An aspartate on a loop of caspase-10 isoform X2 stood out in the site, ringed by lysine, arginine, tyrosine and asparagine from the starting antibody Fv. It belonged to an acidic stretch beside a hydrophobic patch. All structures and effects on binding here were computed from a model's view of the interface, not measured.

Target: MSSRNQSWIFGPEDNGREKLRRRLLSIDSNLGDLEVQKLKFLCRDFVPHKKLEKASSALDIFDHLINEELLSEEDTFLLAELLYIMKQNSLLRHLGYTKEQVKGLLPTRKQVSPFRL

Starting Fv: VH: DVQLQESGPSLVKPSQTLSLTCSVTGDSISSKLLSWIRKFPGNRLEYMGFVTSRGVTLYNPSLKSRISITRDTSKNQYYLDLNSVTTEDTATYYCANLKKGYWGQGTLVTVSA VL: DIVLTQSPATLSVTPGNSVSLSCRASQSIINNLHWYQQKSHESPRLLIKYSTKSVSGIPSRFSGSGSGTDFTLSINSVETEDFGMYFCQQRISLLPTFGGGTKLEIK

Predicted starting complex, target first:
Amino acid sequence: MSSRNQSWIFGPEDNGREKLRRRLLSIDSNLGDLEVQKLKFLCRDFVPHKKLEKASSALDIFDHLINEELLSEEDTFLLAELLYIMKQNSLLRHLGYTKEQVKGLLPTRKQVSPFRL
Amino acid sequence: DVQLQESGPSLVKPSQTLSLTCSVTGDSISSKLLSWIRKFPGNRLEYMGFVTSRGVTLYNPSLKSRISITRDTSKNQYYLDLNSVTTEDTATYYCANLKKGYWGQGTLVTVSA
Amino acid sequence: DIVLTQSPATLSVTPGNSVSLSCRASQSIINNLHWYQQKSHESPRLLIKYSTKSVSGIPSRFSGSGSGTDFTLSINSVETEDFGMYFCQQRISLLPTFGGGTKLEIK
């Protein structure tokens, strides 16, 4: 039996958004101040400077990526790439990736990535 | 309902710049990441690149030295510039929001002397 | 680069029969595989998203299956309006790629 009908906060049609937010909360809880600063550096071209200055956690940055349609329950590779670059490979499982899958999906030297490697 | 409409010249001479506009109407909140795709004679599709509402771009490496994708947020318009065109750039050009499956009608651009 | 290989290149079918179209990815794309139909002089039309998810307004005779590297679009009881080109597309990374297409034509 599905547990969808047991959501206290979300209805059945909201299951994807609920799942994403729970995964992001779990990821954020494992990112300290140093990791947040690295994330701010990596995202400086995506997120306005004023929002980066005010960001106190990774959640502030994740919310902006969601608003830009660069992050969703179905499309999480941008976050997986960020975590991989930050050497946070243990957190990739929250997005359903292995280290090897992310490495294989990175652009080749001839391709342009929005992140500097 | 969201509508995407490509516009620009249908004929461009070799070595010139191909410039197209994508106008988005109907739902101002739905098109935050806009892509350009082209279809060559023979039905081969090529992804050209995207731009986000903040101006973040990604381009197909095969086009990187020639392509520019930009946005005018005040007009809800997106622009494609492809420099130094040749007859091999003859194609139907589409703007699209791929995640939502919205595509413009397409505009055929022919490159010939 | 993630290469999508569609087969067959052309598929001839008598209306009323069912068909399956194949798309194979050069590496795992998990479920990030999408199917489009494109008829002559029309824009691509999204049929199936994320391998198996239906799209509003698309007839139920269209269905998708597969994960990892091997994906299938099934059309149960092909109708005359179904003839045309079919493309698969992946978007797991930031650079989408398309398959070469399968032409569905009347036998």

Numbering is sequential along each chain. Antibody residues carry VH or VL, and the rest are the target's. Each step altered the template, the best design so far.

Step 1 made VH V56A and VL S93R, where the valine had rested on F46 and the serine on F77. The modelled interaction got much stronger, and both swaps entered the template. Alanine still met F46, while arginine lay across F77 and L105. Its long stem may have covered the hydrophobic patch better, though neither swap was tested alone.

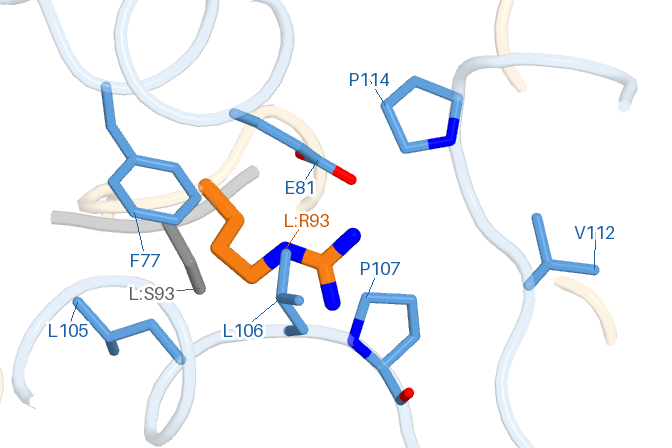
VL S93R near F77 and L105, with the old side chain gray, the new one orange and target residues blue. Here and below, any dashes link polar atoms that lie close in one sampled model; the text counts only contacts that most of the models share.

Step 2 paired VL S28Y with VL R93A. The serine had grazed L105, and the arginine had covered F77 and L105. Predicted affinity was far lower. Tyrosine reached Q101, but alanine hardly met the patch, suggesting that VL 93 needed reach.

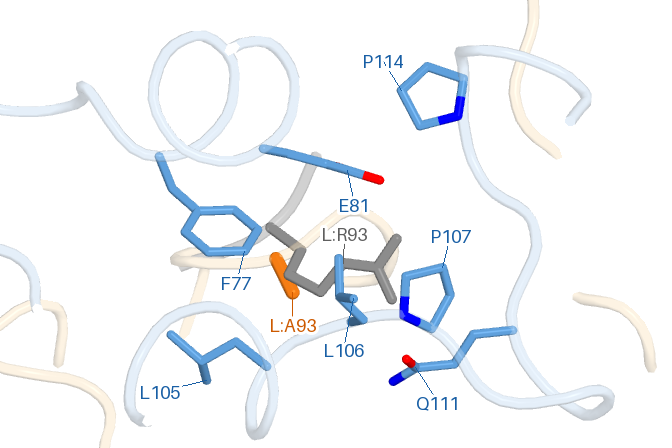
VL R93A near F77, L105 and P107.

In step 3, VL Q27L and VL N32G replaced residues hydrogen-bonded to the G104 backbone and D75, respectively. The modelled interface deteriorated sharply. Both bonds vanished, and neither new residue packed well enough to compensate, although either swap could have been the costly one.

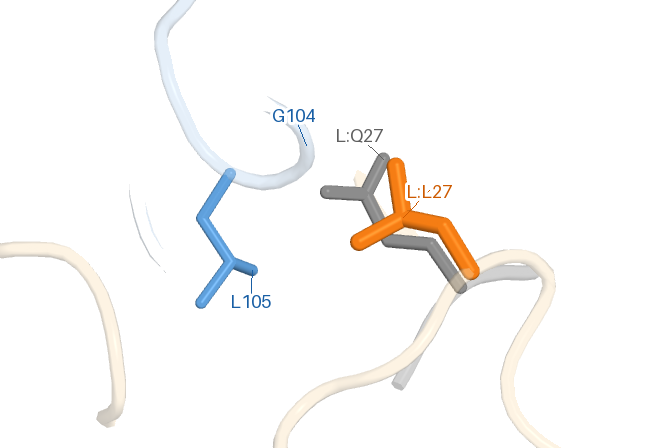
VL Q27L beside G104 and L105.

Step 4 combined VH S31Q, at a serine skimming N67 and E69, with VL I92S, at an isoleucine against F77 and L105. This was expected to be a much weaker binder. Glutamine found no lasting partner and the new serine kept only F77, so lost hydrophobic cover was a plausible cause.

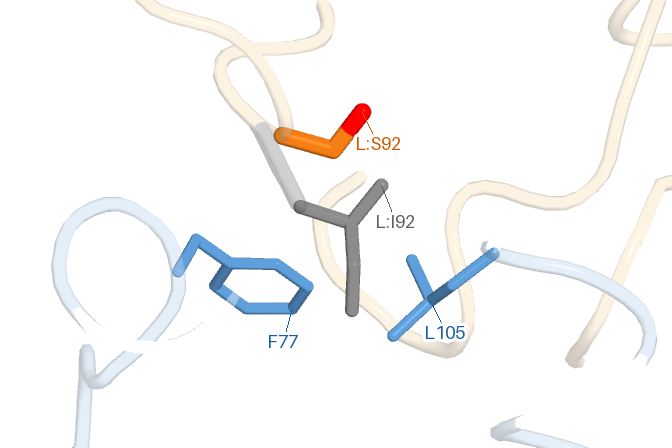
VL I92S beside F77 and L105.

Step 5 introduced VH L33R and VL L95I. The VH leucine had bonded to E69 through its backbone, while the VL leucine had no stable target contact. The pair was predicted to boost binding and was carried forward. Arginine kept that bond and added one to the E69 backbone, and isoleucine stayed off the target. Positive charge probably suited this acidic stretch, even though VH K32 lost its salt bridge to E69.

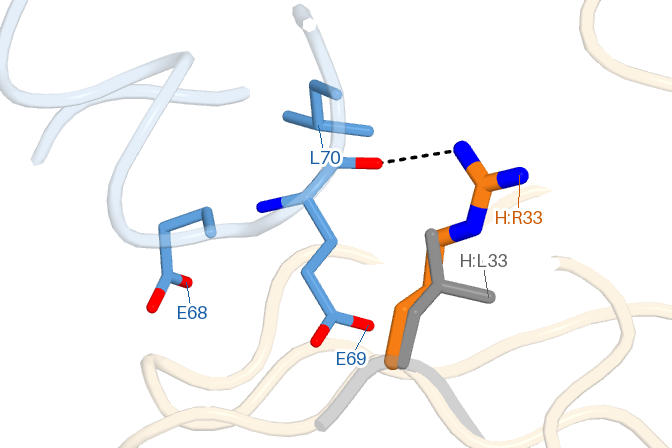
VH L33R with E68, E69 and L70.

Step 6 applied VH R33L to that E69-bonded arginine and VL S28G to the serine grazing L105. The modelled interaction got weaker. Leucine packed against E69 and kept its own backbone bond, but the arginine's extra bond disappeared, as did one from VH N97 to E69. Glycine still grazed L105, which pointed tentatively to VH 33.

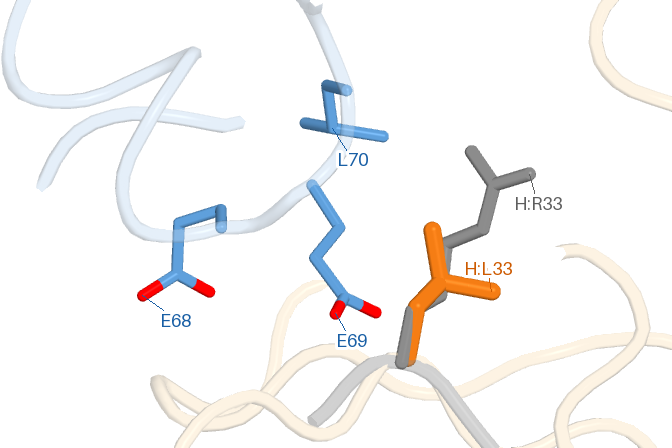
VH R33L with E68, E69 and L70.

Step 7 brought VH N97Y and VL Y50F. The asparagine had bonded to E69, and the tyrosine had lain against E74 and D75, hydrogen-bonding to the latter. Predicted affinity fell steeply. The new VH tyrosine made no steady contact, and phenylalanine, lacking a hydroxyl, retained only E74. VL N32 also let go of D75. The acidic side chains had probably lost too much polar support.

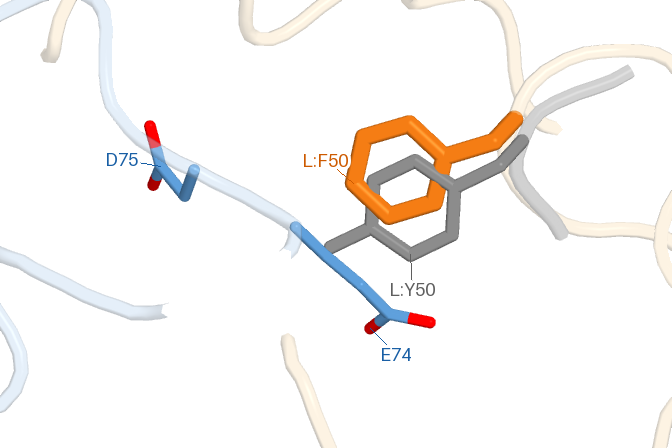
VL Y50F beside E74 and D75.

Step 8 made VH T52P and VH R54K. Threonine had bonded to E68 and touched L70. Arginine had leaned on H64 and E68, near the like-charged K51, with its backbone bonded to E68. The swaps were predicted to diminish binding greatly. Proline only brushed E68, and lysine turned to P48. Proline cannot donate a hydrogen bond and may also have distorted the loop.

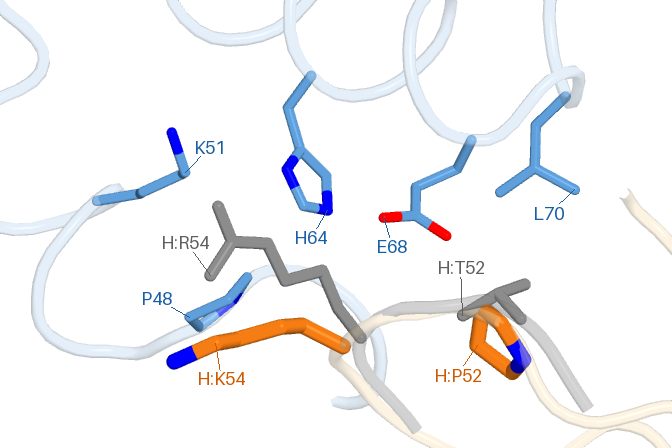
VH T52P and VH R54K among P48, K51, H64, E68 and L70.

In step 9, VH R54K accompanied VH A56R, changing the arginine on H64 and E68 and the alanine on F46. The modelled interface deteriorated badly. Lysine formed a salt bridge with E68 but remained near K51, while the new arginine engaged F46 and F115. The pose shifted, and the loss of established contacts along E68 to L70 apparently outweighed these gains.

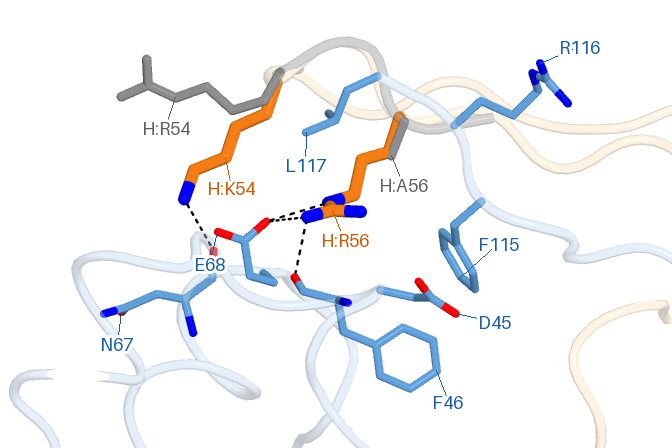
VH R54K and VH A56R near F46, E68 and F115, with the old binder laid onto the new pose.

Step 10 joined VL S28Y, at the edge of L105, with VL R93I. In this template the arginine touched F77, L105 and P107 and bonded to the backbones of L105 and L106. Predicted affinity was lower. Tyrosine met Q101, and isoleucine held only F77. A greasy side chain seemed an incomplete substitute for a long stem with a polar tip.

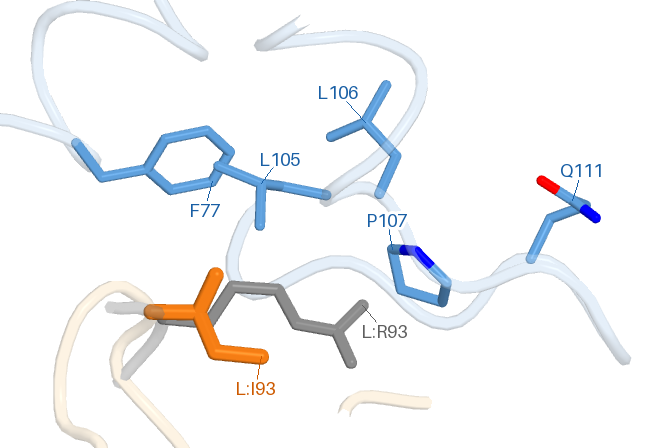
VL R93I near F77, L105, L106 and P107.

Step 11 tried VH S31D and VL Q27V, where serine had skimmed N67 and E69 and glutamine had bonded to the G104 backbone. The design was expected to be a weaker binder. Both replacements made only glancing contact. Valine's shorter reach or aspartate's negative charge near E69 could have been responsible.

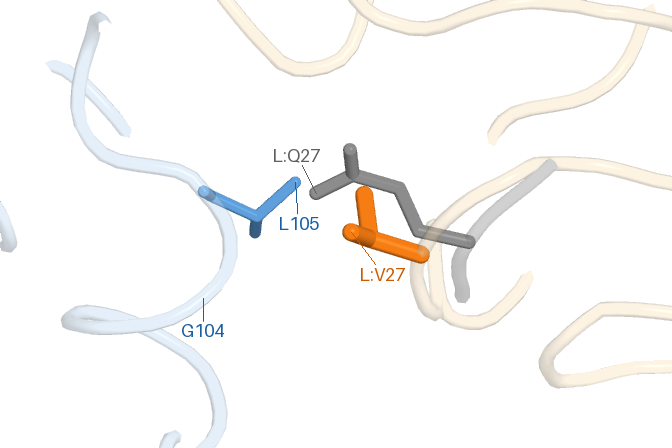
VL Q27V beside G104 and L105.

Step 12 made VH L58Y, at a leucine just reaching P114, and VL Y50N, at the tyrosine on E74 and D75. The modelled interaction became far weaker. The new tyrosine settled on L70 and P114, but VH F50 lost L70, and asparagine merely brushed E74. Crowding around L70 and the missing VL ring were both possible causes.

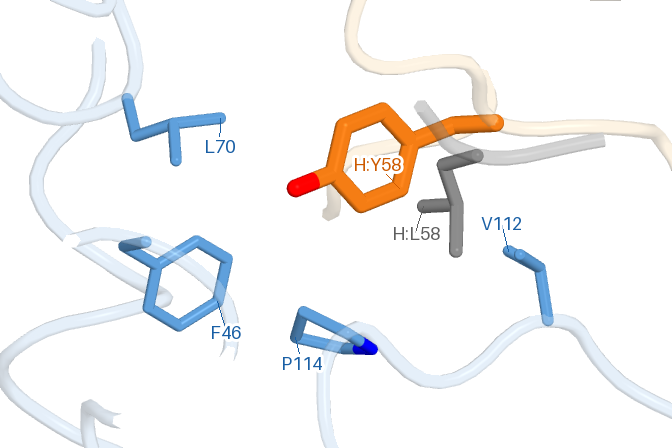
VH L58Y among F46, L70, V112 and P114.

Step 13 combined VH A56Y, at the alanine on F46, with VL N32H, at the asparagine bonded to D75. Predicted affinity was about level, and the template stayed. Tyrosine packed against D45 and F46 and bonded to the P114 backbone, while histidine sat loosely near D75. Either the asparagine's bond was dispensable or the tyrosine offset its loss.

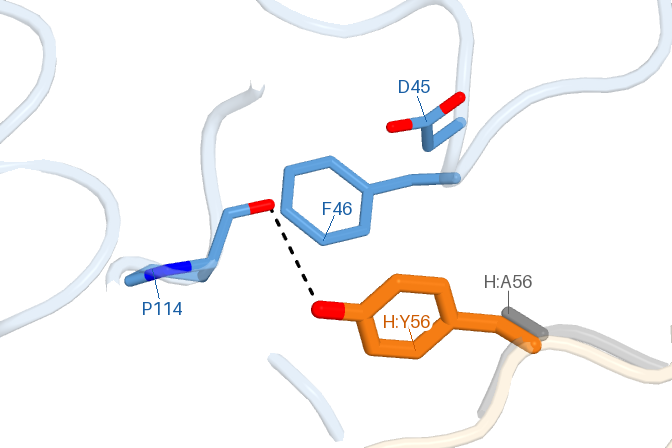
VH A56Y with D45, F46 and P114.

In step 14, VH A56P and VL I92V altered the alanine on F46 and the isoleucine on F77 and L105. A large drop in binding was predicted. Proline moved to D45, valine kept only L105, and nearby VH bonds to E68 and E69 broke. Those wider losses hinted at a loop reshaped by proline, though the smaller valine may have contributed.

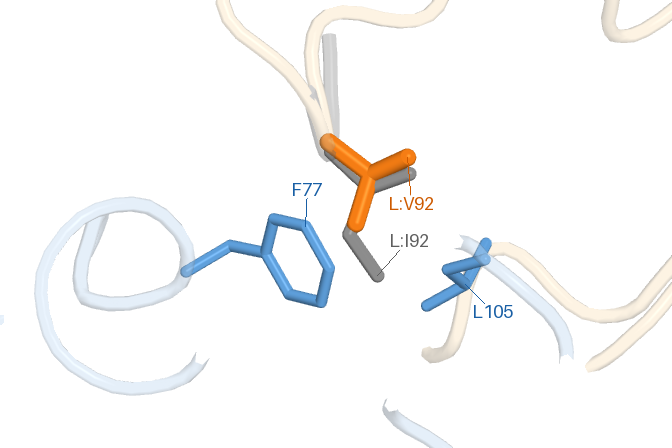
VL I92V beside F77 and L105.

Step 15 made VH K100E and VL K53T, at lysines lightly touching E69 and E74, respectively. The modelled interface deteriorated markedly. Neither replacement held a contact, and VH K99 lost S72 and E74. Even loosely placed lysines probably helped through longer-range attraction to this acidic surface, which glutamate would oppose.

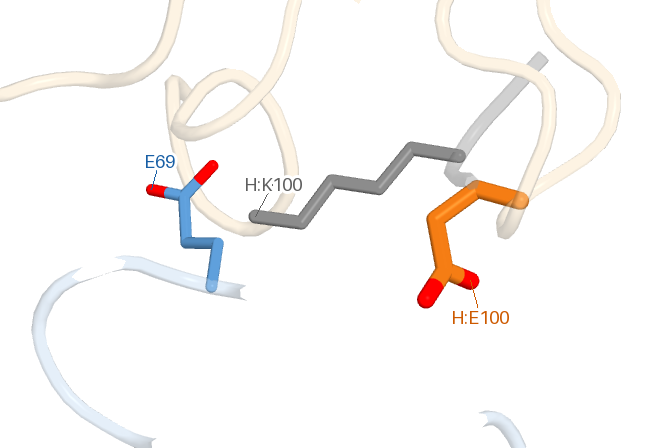
VH K100E near E69.

Step 16 paired VH R33K, at the arginine bonded to E69, with VL S28N, at the serine grazing L105. The modelled interaction was essentially unchanged, so the template was retained. Lysine only skimmed E68 to L70, asparagine skimmed Q101 and L105, and VL Q27 lost its G104 bond. Charge may therefore have mattered more at VH 33 than particular hydrogen bonds.

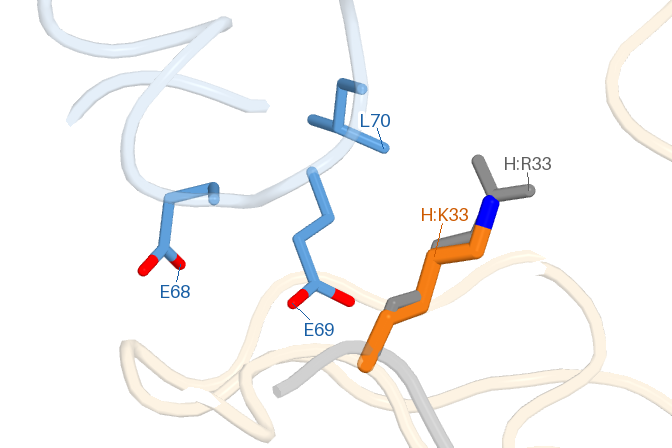
VH R33K with E68, E69 and L70.

Step 17 introduced VH S31N, at the serine near N67 and E69, and VL Y50E, at the tyrosine on E74 and D75. A far weaker binder was expected. Asparagine had no steady partner, glutamate sat against the like-charged E74, and the pose shifted. Repulsion was plausible, but every replacement of VL Y50 had also given up its hold on D75.

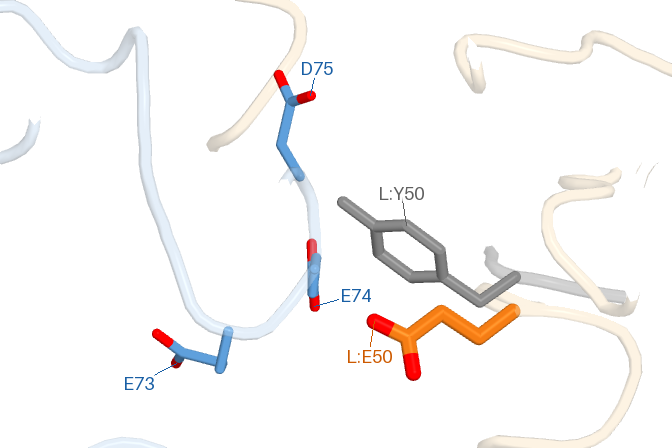
VL Y50E beside E73, E74 and D75.

Step 18 made VH R54S and VL I30F. The arginine had rested on H64 and E68 near K51, and the isoleucine on Y97. The modelled interface improved, and both swaps were kept. Serine touched P48 and bonded to E68 through both backbone and side chain, while phenylalanine spanned Y97 and Q101. Broader aromatic packing may have helped, as may removing a positive charge near K51, which lysine at VH 54 had not done.

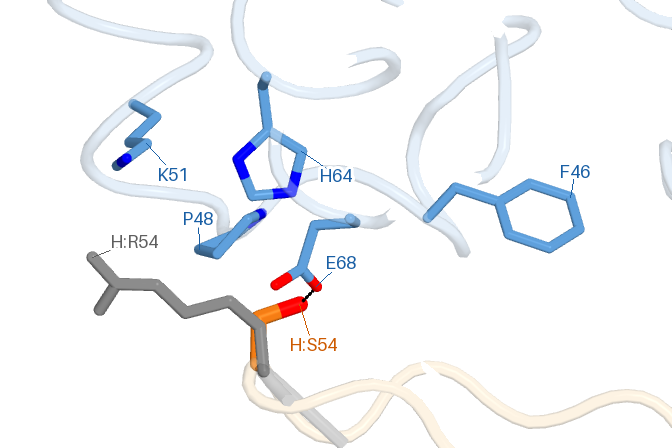
VH R54S among P48, K51, H64 and E68.

The best design came from step 18 and carried VH L33R, R54S and V56A with VL I30F, S93R and L95I. Its predicted affinity was far higher than that of the start, and its interface was modelled with confidence.

Final Fv: VH: DVQLQESGPSLVKPSQTLSLTCSVTGDSISSKRLSWIRKFPGNRLEYMGFVTSSGATLYNPSLKSRISITRDTSKNQYYLDLNSVTTEDTATYYCANLKKGYWGQGTLVTVSA VL: DIVLTQSPATLSVTPGNSVSLSCRASQSIFNNLHWYQQKSHESPRLLIKYSTKSVSGIPSRFSGSGSGTDFTLSINSVETEDFGMYFCQQRIRLIPTFGGGTKLEIK

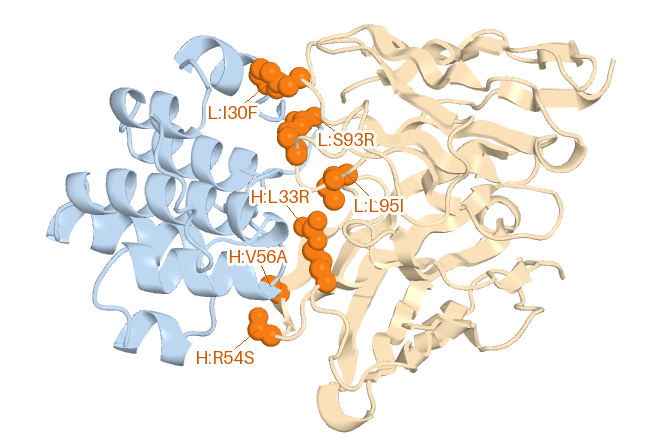
The whole final complex, with the target pale blue, the binder pale orange and side chains differing from the start as orange spheres.

Because swaps came in pairs, preferences at single positions remained inferences. Along the acidic stretch from E68 to D75, the predictions favored positive side chains at VH 33, 99 and 100, small hydrogen-bonding ones at VH 52, 54 and 97, and tyrosine at VL 50. Over F77 and L105 they favored isoleucine at VL 92 and arginine at VL 93, flanked by glutamine at VL 27 and by phenylalanine at VL 30 against Y97 and Q101. VH F50 and VL L94 supplied hydrophobic packing around L70, and alanine sufficed at VH 56 against F46. The predictions went against designs that put acidic residues opposite the acidic stretch, proline at VH 52 or 56, lysine at VH 54, or shorter side chains over F77 and L105.